Nanobody design review: a bacterial Smr domain-containing protein

The surface under review lies on a bacterial Smr domain-containing protein and takes in one face of a helix, an adjoining strand and the loops nearby. The binder is a nanobody (VHH). All structures and outcomes here are computed predictions, plausible but not verified by measurement.

Target sequence: MKSLDLHGISHESAKVLVVTFIDSNLDKLPIEIITGNSNYMKKIVLDIVNKYDLKASPKNYYNLGCLVINN

Starting nanobody: QVQLQESGGGLVQAGGSLRLSCAASGSGFRLYDVDWDRQAPGKQRELVATILADGSTNYADSVKGRFTISRDNAKNTVYLQMNSLKPEDTAVYYCNAIGFEEGRGLQDYWGQGTQVTVSS

Numbering runs sequentially along each chain and follows no antibody scheme. Target residues are always labelled as such, and all others belong to the nanobody. Each variant is made from, and compared with, the working design, meaning the best design so far. At first this is the starting nanobody, which the model cannot place on the target with confidence.

1. Judged against the working design, the D35N/I98E variant's predicted hold on the target is looser. It removes a negative charge from CDR1 and puts one in place of a hydrophobic side chain in CDR3. Neither design has a reliable placement, so contacts cannot explain the loss. Both substitutions are dropped.

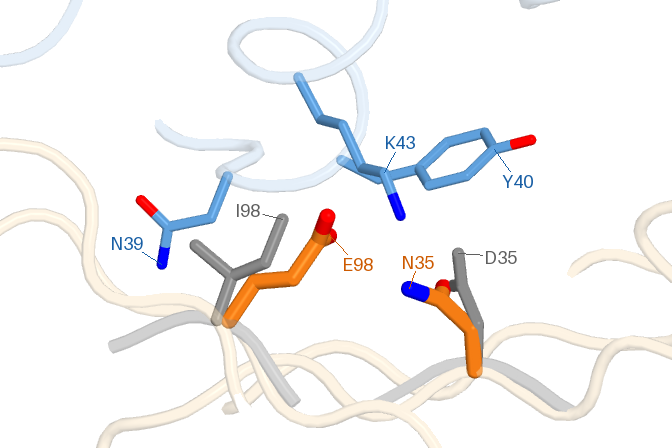
D35N/I98E near target N39, Y40 and K43, with the old binder laid onto the new pose, old side chains in gray, new ones in orange and target residues in blue. The close-ups each come from a single predicted structure, whose polar contacts are dashed; the discussion ignores those that don't recur across predictions.

2. When it comes to V34I/L52I, predicted binding stays about where it was. Both substitutions are conservative, adding a carbon in CDR1 and moving a branch point in CDR2. The binding mode remains unresolved, so the tie says little about what either position needs. The starting nanobody remains the working design.

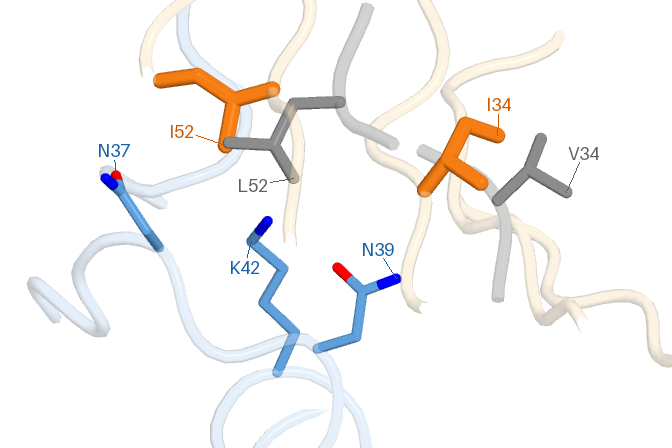
V34I/L52I with target N37, N39 and K42.

3. The verdict on R30L/F100P is greatly improved binding in the model. The nanobody now takes a defined position on the target, although neither L30 in CDR1 nor P100 in CDR3 makes a consistent contact there. The effect may therefore be indirect: proline restricts the backbone and could hold CDR3 in a suitable shape, while removing an arginine could ease the approach to a lysine-rich surface. Neither substitution is tested alone, so the credit belongs to the pair, and both enter the working design.

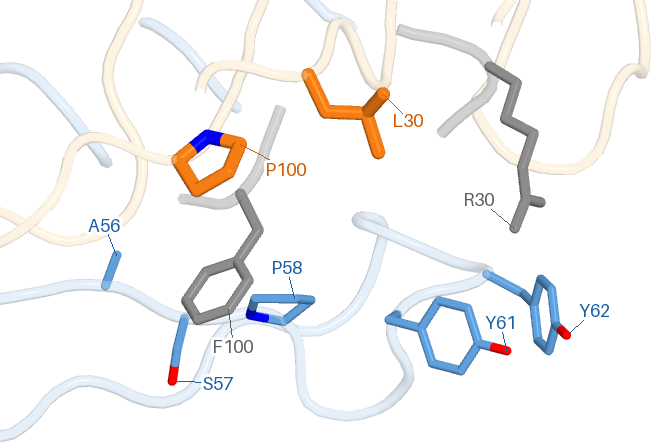
R30L/F100P with target A56, S57, P58, Y61 and Y62.

4. The D35N/G103L change is predicted to hurt binding severely. In the working design, D35 rests against target N39 and hydrogen-bonds to it, while G103 in CDR3 makes a backbone hydrogen bond with target K55. The variant can no longer be placed reliably. Glycine allows backbone turns that leucine adopts poorly, and asparagine lacks the charge of aspartate, so either substitution could be responsible. Neither is kept.

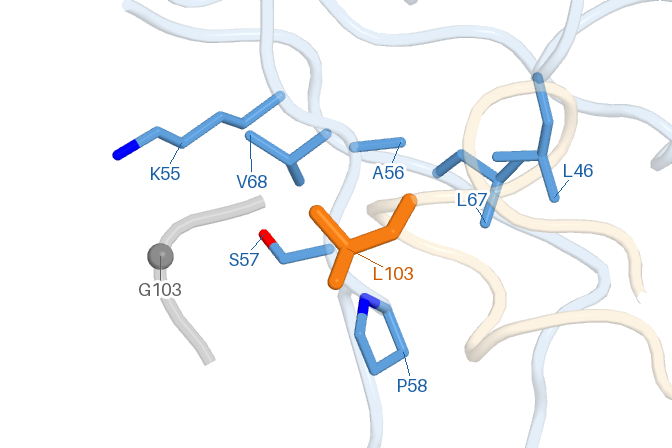
G103L, laid onto the earlier design's pose, near target K55, A56, S57 and P58.

5. For D33E/L106G, modelled binding deteriorates sharply relative to the working design. Beforehand, D33 in CDR1 forms a salt bridge with target K42 and touches target L64. L106 in CDR3 nestles among target L46, A56, S57, P58 and L64, and its backbone hydrogen-bonds to that of target A56. Afterwards, no dependable binding mode remains. Glutamate keeps the charge but lengthens its reach, while glycine removes the leucine side chain altogether. Either could unseat the nanobody, and both are discarded.

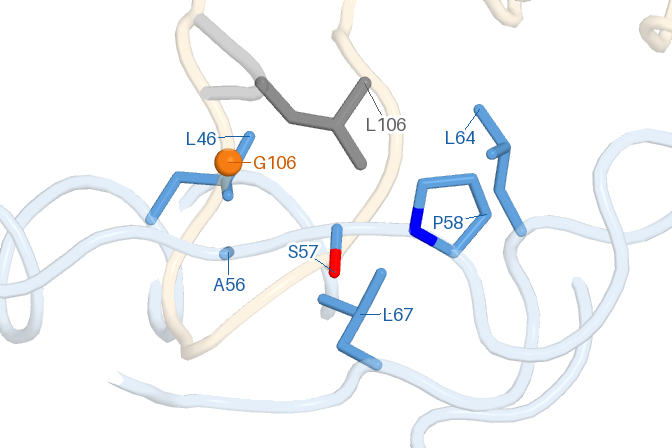
L106G, laid onto the earlier design's pose, among target L46, A56, S57, P58 and L64.

6. The computed interaction of the T50H/L52W variant loses a great deal of strength against the working design. The CDR2 contacts look much the same: position 50 still only grazes target N39, and position 52 still lies against target N37. Elsewhere, N96 stops packing against target K43. The larger rings may shift the nanobody slightly, but the contacts do not account for so large a loss. The working design stands.

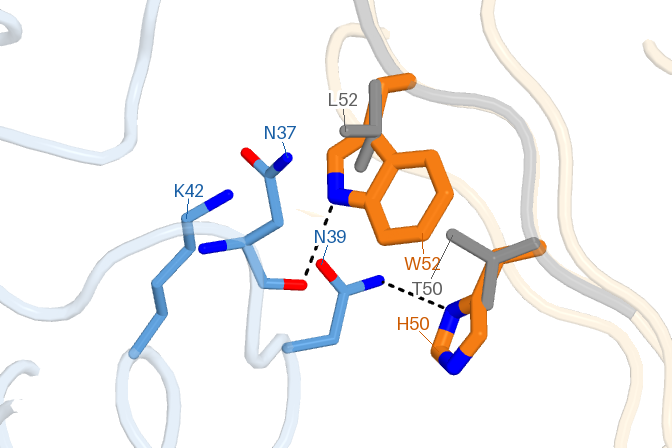
T50H/L52W with target N37, N39 and K42.

7. Set beside the working design, N96D/Q107W has a far looser predicted hold on the target. N96 in CDR3 packs against and hydrogen-bonds to target K43, whereas D96 has only a backbone hydrogen bond with target N39 and forms no salt bridge to the lysine. W107 touches target N50 but lacks the hydrogen bond that Q107 makes to it. D35 also loses its hydrogen bond to target N39. New backbone hydrogen bonds, between D33 and target N39 and between Y109 and target K43, do not make up the difference. The pair seems to disturb a well-matched polar network and is left behind.

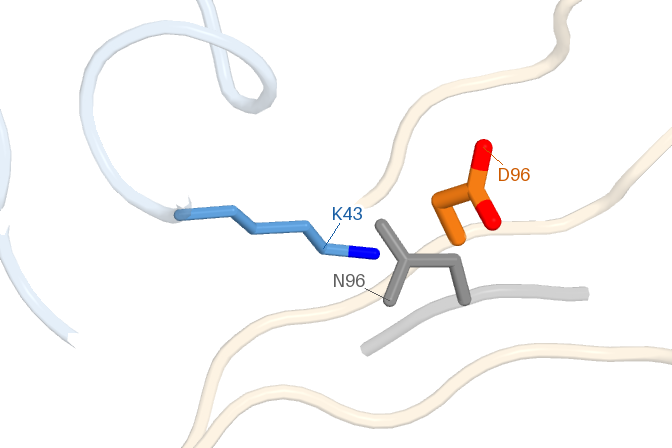
N96D beside target K43.

8. With L52H, predicted binding to the target gets worse. Histidine keeps the leucine's packing against target N37 and adds a hydrogen bond to it, but I98 in CDR3 loses contact with target L64. A hydrogen bond at a protein surface competes with water, so it may be worth less than the hydrophobic contact given up elsewhere. The working design keeps L52.

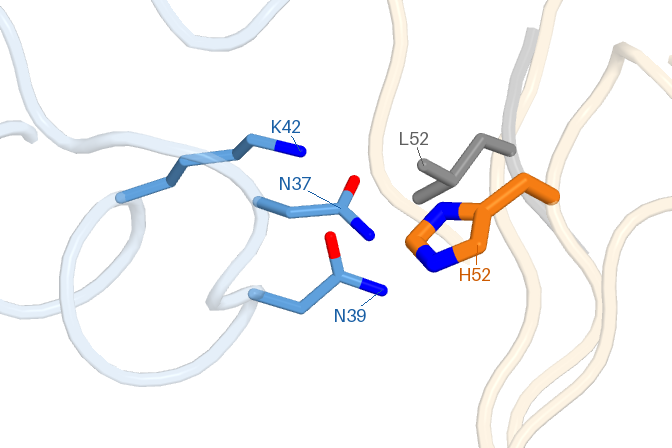
L52H with target N37, N39 and K42.

9. The model's verdict on D108Y is improved binding. Aspartate at this CDR3 position touches only target K43, whereas tyrosine lies along the helix against target K43, L46 and D47. The ring probably helps by covering the leucine and the nonpolar stem of the lysine, and the substitution also removes a negative charge from the vicinity of target D47. Some packing is lost, between N96 and target K43 and between I98 and target L46, but the balance is favorable. Y108 joins the working design.

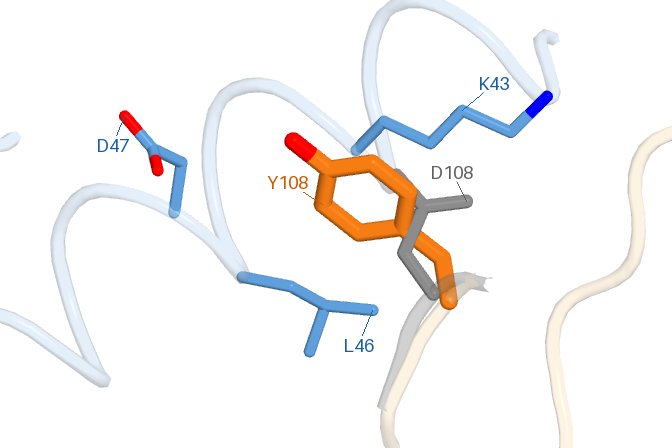
D108Y with target K43, L46 and D47.

10. The L52G/P100S change hurts predicted binding. Glycine gives up the contact with target N37, while position 100 has no lasting target contact as either proline or serine. The neighbouring contacts rearrange: N96 moves its hydrogen bond from target K43 to target N39, D35 loses its own to target N39, and I98 trades target K43 for target L46. Lost CDR2 packing and more flexible loops are both plausible causes. Neither substitution is carried forward.

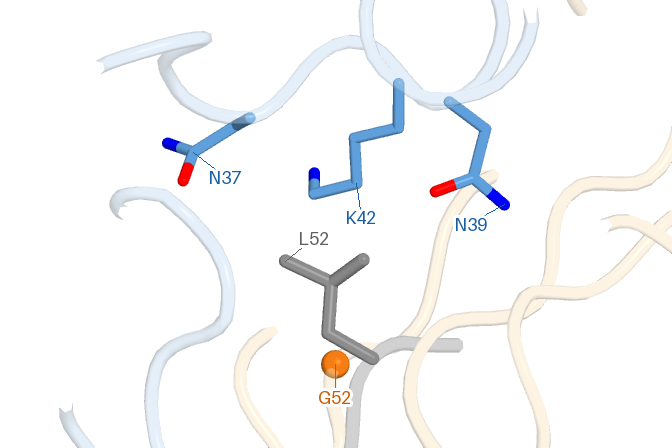
L52G with target N37, N39 and K42.

11. For L52V/Y108F, computed binding deteriorates greatly relative to the working design. The shorter valine no longer stays in touch with target N37. Phenylalanine sits against target N39 and K43, giving up the tyrosine's contacts with target L46 and D47. Once again N96 and I98 leave target K43, for target N39 and L46 respectively. The tyrosine hydroxyl may help position the ring, though its effect cannot be separated from that of V52. Both substitutions are dropped.

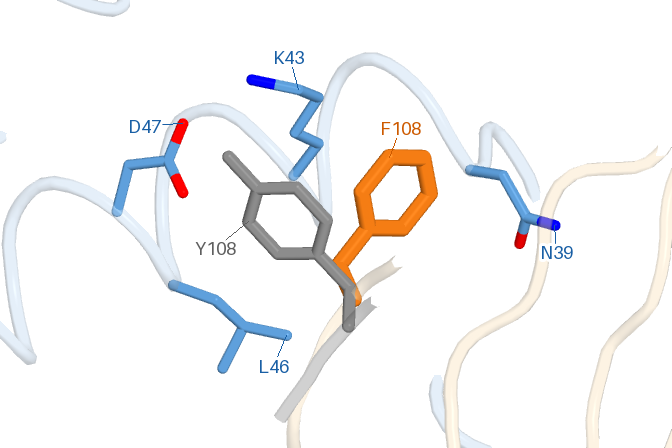
Y108F with target N39, K43, L46 and D47.

12. The modelled interaction of the L52H/D54E variant gains strength over the working design. H52 packs against target N37 as leucine does, and E54 only brushes target Y62, against which D54 packs. These contacts do not explain the gain. L52H alone is unfavorable in variant 8, so its value may depend on E54, on the Y108 acquired since, or on both, and E54 might also help in its own right. The two CDR2 substitutions enter the working design together.

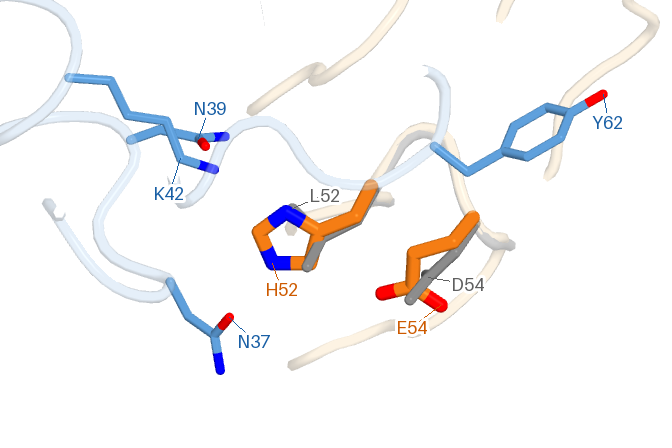
L52H/D54E with target N37, N39, K42 and Y62.

13. Judged against the working design, the E54R/G105A variant's expected hold is far looser. E54 has only a glancing contact with target Y62, as does G105 with target A56, yet the variant has no trustworthy placement. Arginine reverses a charge on a binder that faces several target lysines. Alanine adds a methyl group right beside L106, where space or backbone freedom may be limited. Either explanation is possible, and neither substitution is kept.

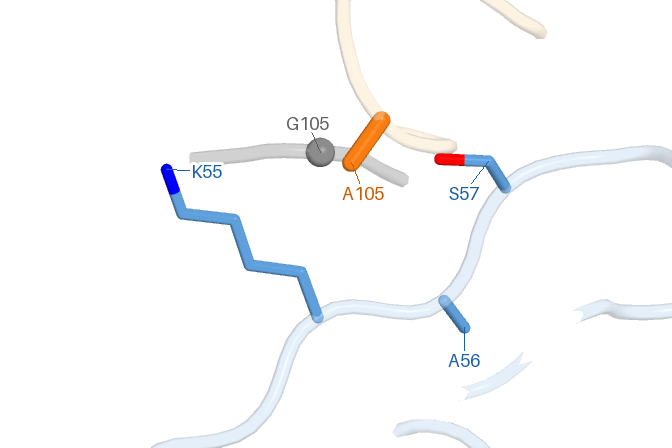
G105A with target K55, A56 and S57.

14. When it comes to L106G alone, predicted binding gets much worse. Without the leucine that fills the patch formed by target L46, A56, S57, P58 and L64, the model finds no settled position for the nanobody. This substitution is thus sufficient for a loss like that of variant 5, which leaves the effect of D33E unknown. Glycine could in principle still pair with the backbone of target A56, suggesting that the side chain is needed to hold this stretch in place. L106 stays.

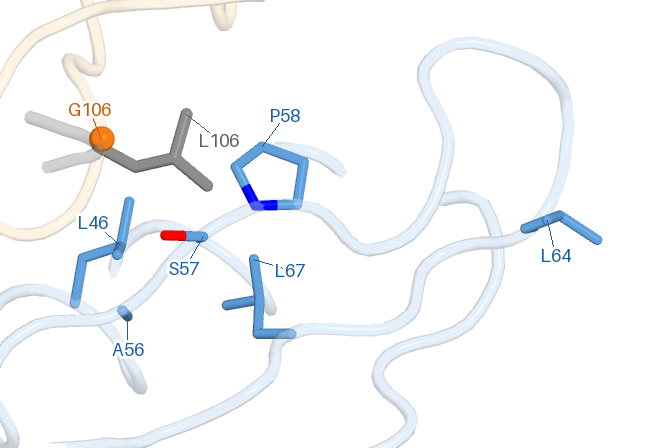
L106G among target L46, A56, S57, P58, L64 and L67.

15. The verdict on H52T is greatly reduced binding in the model. H52 rests against target N37, and with threonine the whole binding mode becomes uncertain. A short, branched side chain may fail to reach that target loop, in keeping with the contact lost by glycine and valine at this position. The working design retains H52.

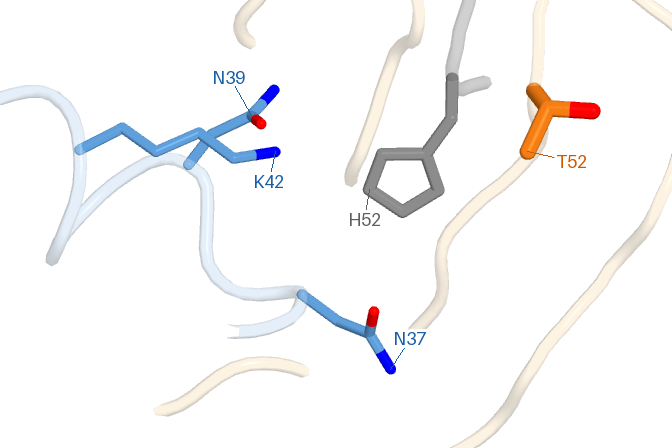
H52T with target N37, N39 and K42.

16. The L106S change is expected to hurt binding badly. As with glycine, the nanobody loses its defined placement once the leucine is gone from between target L46, P58 and L64. Serine is less flexible than glycine, so a loosened backbone is unlikely to be the whole explanation. The simpler reading is that this largely nonpolar patch needs hydrophobic bulk, which neither replacement offers. The substitution is discarded.

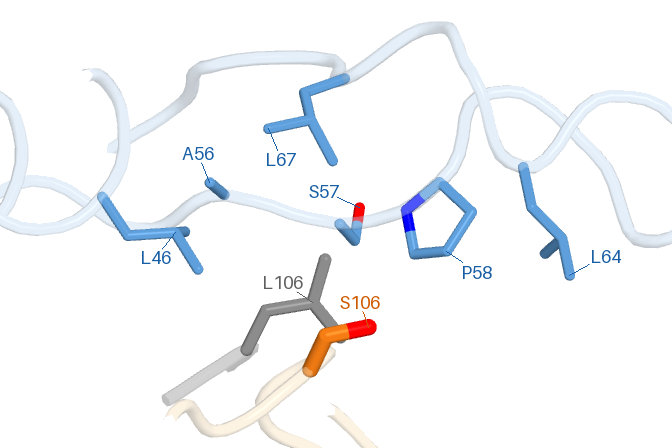
L106S among target L46, A56, S57, P58, L64 and L67.

17. With D33N/Y108I, predicted binding deteriorates steeply relative to the working design. N33 still touches target L64 but cannot form the salt bridge with target K42. I108 keeps contact with target K43 and L46 but loses target D47, which Y108 both packs against and hydrogen-bonds to in the current working design. H52 also leaves target N37 and N96 loses its hydrogen bond to target K43, while I98 gains target L46. Nonpolar contact apparently cannot replace the lost polar pairings, though each substitution's share is unknown. Neither is adopted.

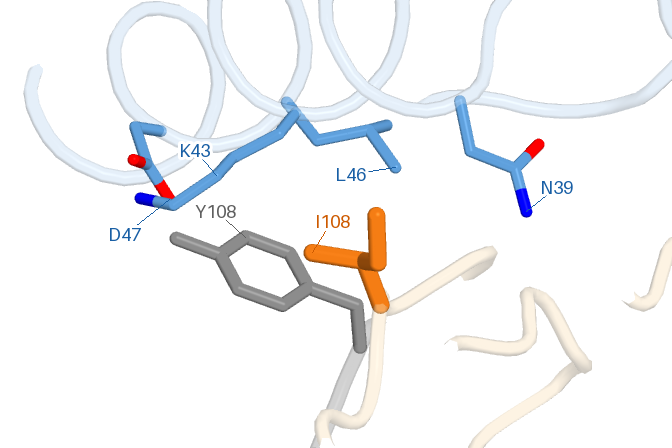
Y108I with target N39, K43, L46 and D47.

18. The computed interaction of the D35T variant loses much of the working design's strength. By this stage D35 forms a salt bridge with target K43, besides packing against and hydrogen-bonding to target N39. Threonine keeps only the hydrogen bond. N96 and I98 also lose their contacts with target K43, and H52 comes away from target N37. This suggests that the carboxylate holds the lysine where other nanobody residues can engage it. D35 is retained.

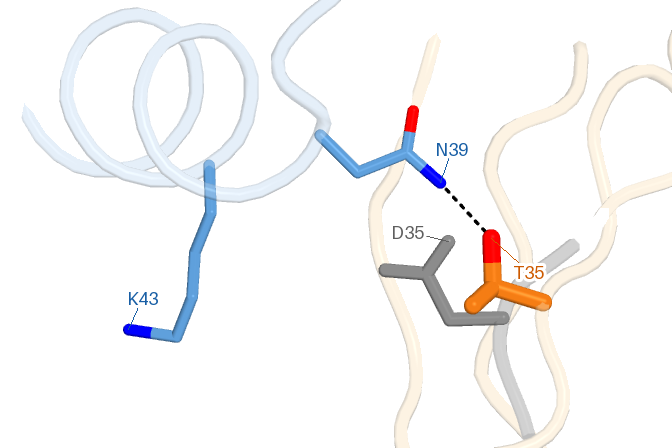
D35T with target N39 and K43.

19. Compared with the working design, H52T/Y108V has a far looser predicted hold on the target. It replaces the histidine lying against target N37 and the tyrosine spanning target K43, L46 and D47, and the model can no longer place it reliably. Valine has neither the reach nor the hydroxyl of tyrosine, but H52T alone already causes a large loss, so the cost of V108 cannot be read from this pair. Both are dropped.

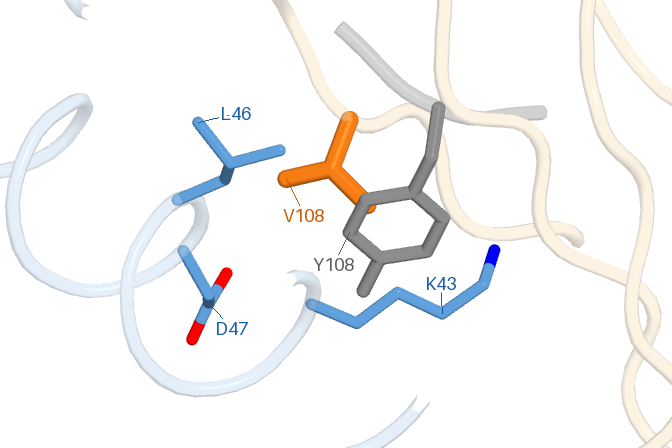
Y108V with target K43, L46 and D47.

The best design overall is variant 12, which carries R30L/L52H/D54E/F100P/D108Y. It is predicted to bind far better than the starting nanobody, and its interface is modelled with confidence.

Final nanobody: QVQLQESGGGLVQAGGSLRLSCAASGSGFLLYDVDWDRQAPGKQRELVATIHAEGSTNYADSVKGRFTISRDNAKNTVYLQMNSLKPEDTAVYYCNAIGPEEGRGLQYYWGQGTQVTVSS

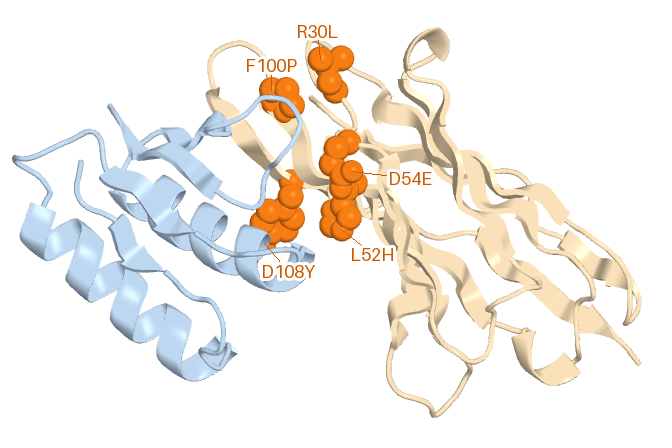
The whole final complex, with the target in pale blue, the nanobody in pale orange and the side chains that differ from the start as orange spheres.

The predictions favor a hydrophobic anchor beside the target's strand. L106 supplies it, filling the patch around target L46, P58 and L64 and pairing backbones with target A56, while G103 makes a backbone hydrogen bond with target K55. Y32 and I98 add packing against target L64, and I98 also reaches target N39, K42 and K43.

Along the helix, the predictions favor acids facing the lysines, with D33 opposite target K42 and D35 opposite target K43. The evidence is most direct for D35. The amides of N96 and Q107 hydrogen-bond to target K43 and N50 respectively, and tyrosine is the favored residue at 108, covering target K43 and L46 while hydrogen-bonding to target D47. Position 52 appears to need a medium-sized side chain that reaches target N37, such as leucine or, together with E54, histidine. L30 and P100 are best kept as a pair despite making no lasting contact.

The model most clearly disfavors shrinking L106 or putting threonine at 35 or 52. On the weaker evidence of paired substitutions, it also disfavors neutralizing D33, crowding positions 50 and 52 with large rings, exchanging the amides at 96 and 107, and replacing Y108 or the CDR3 glycines at 103 and 105.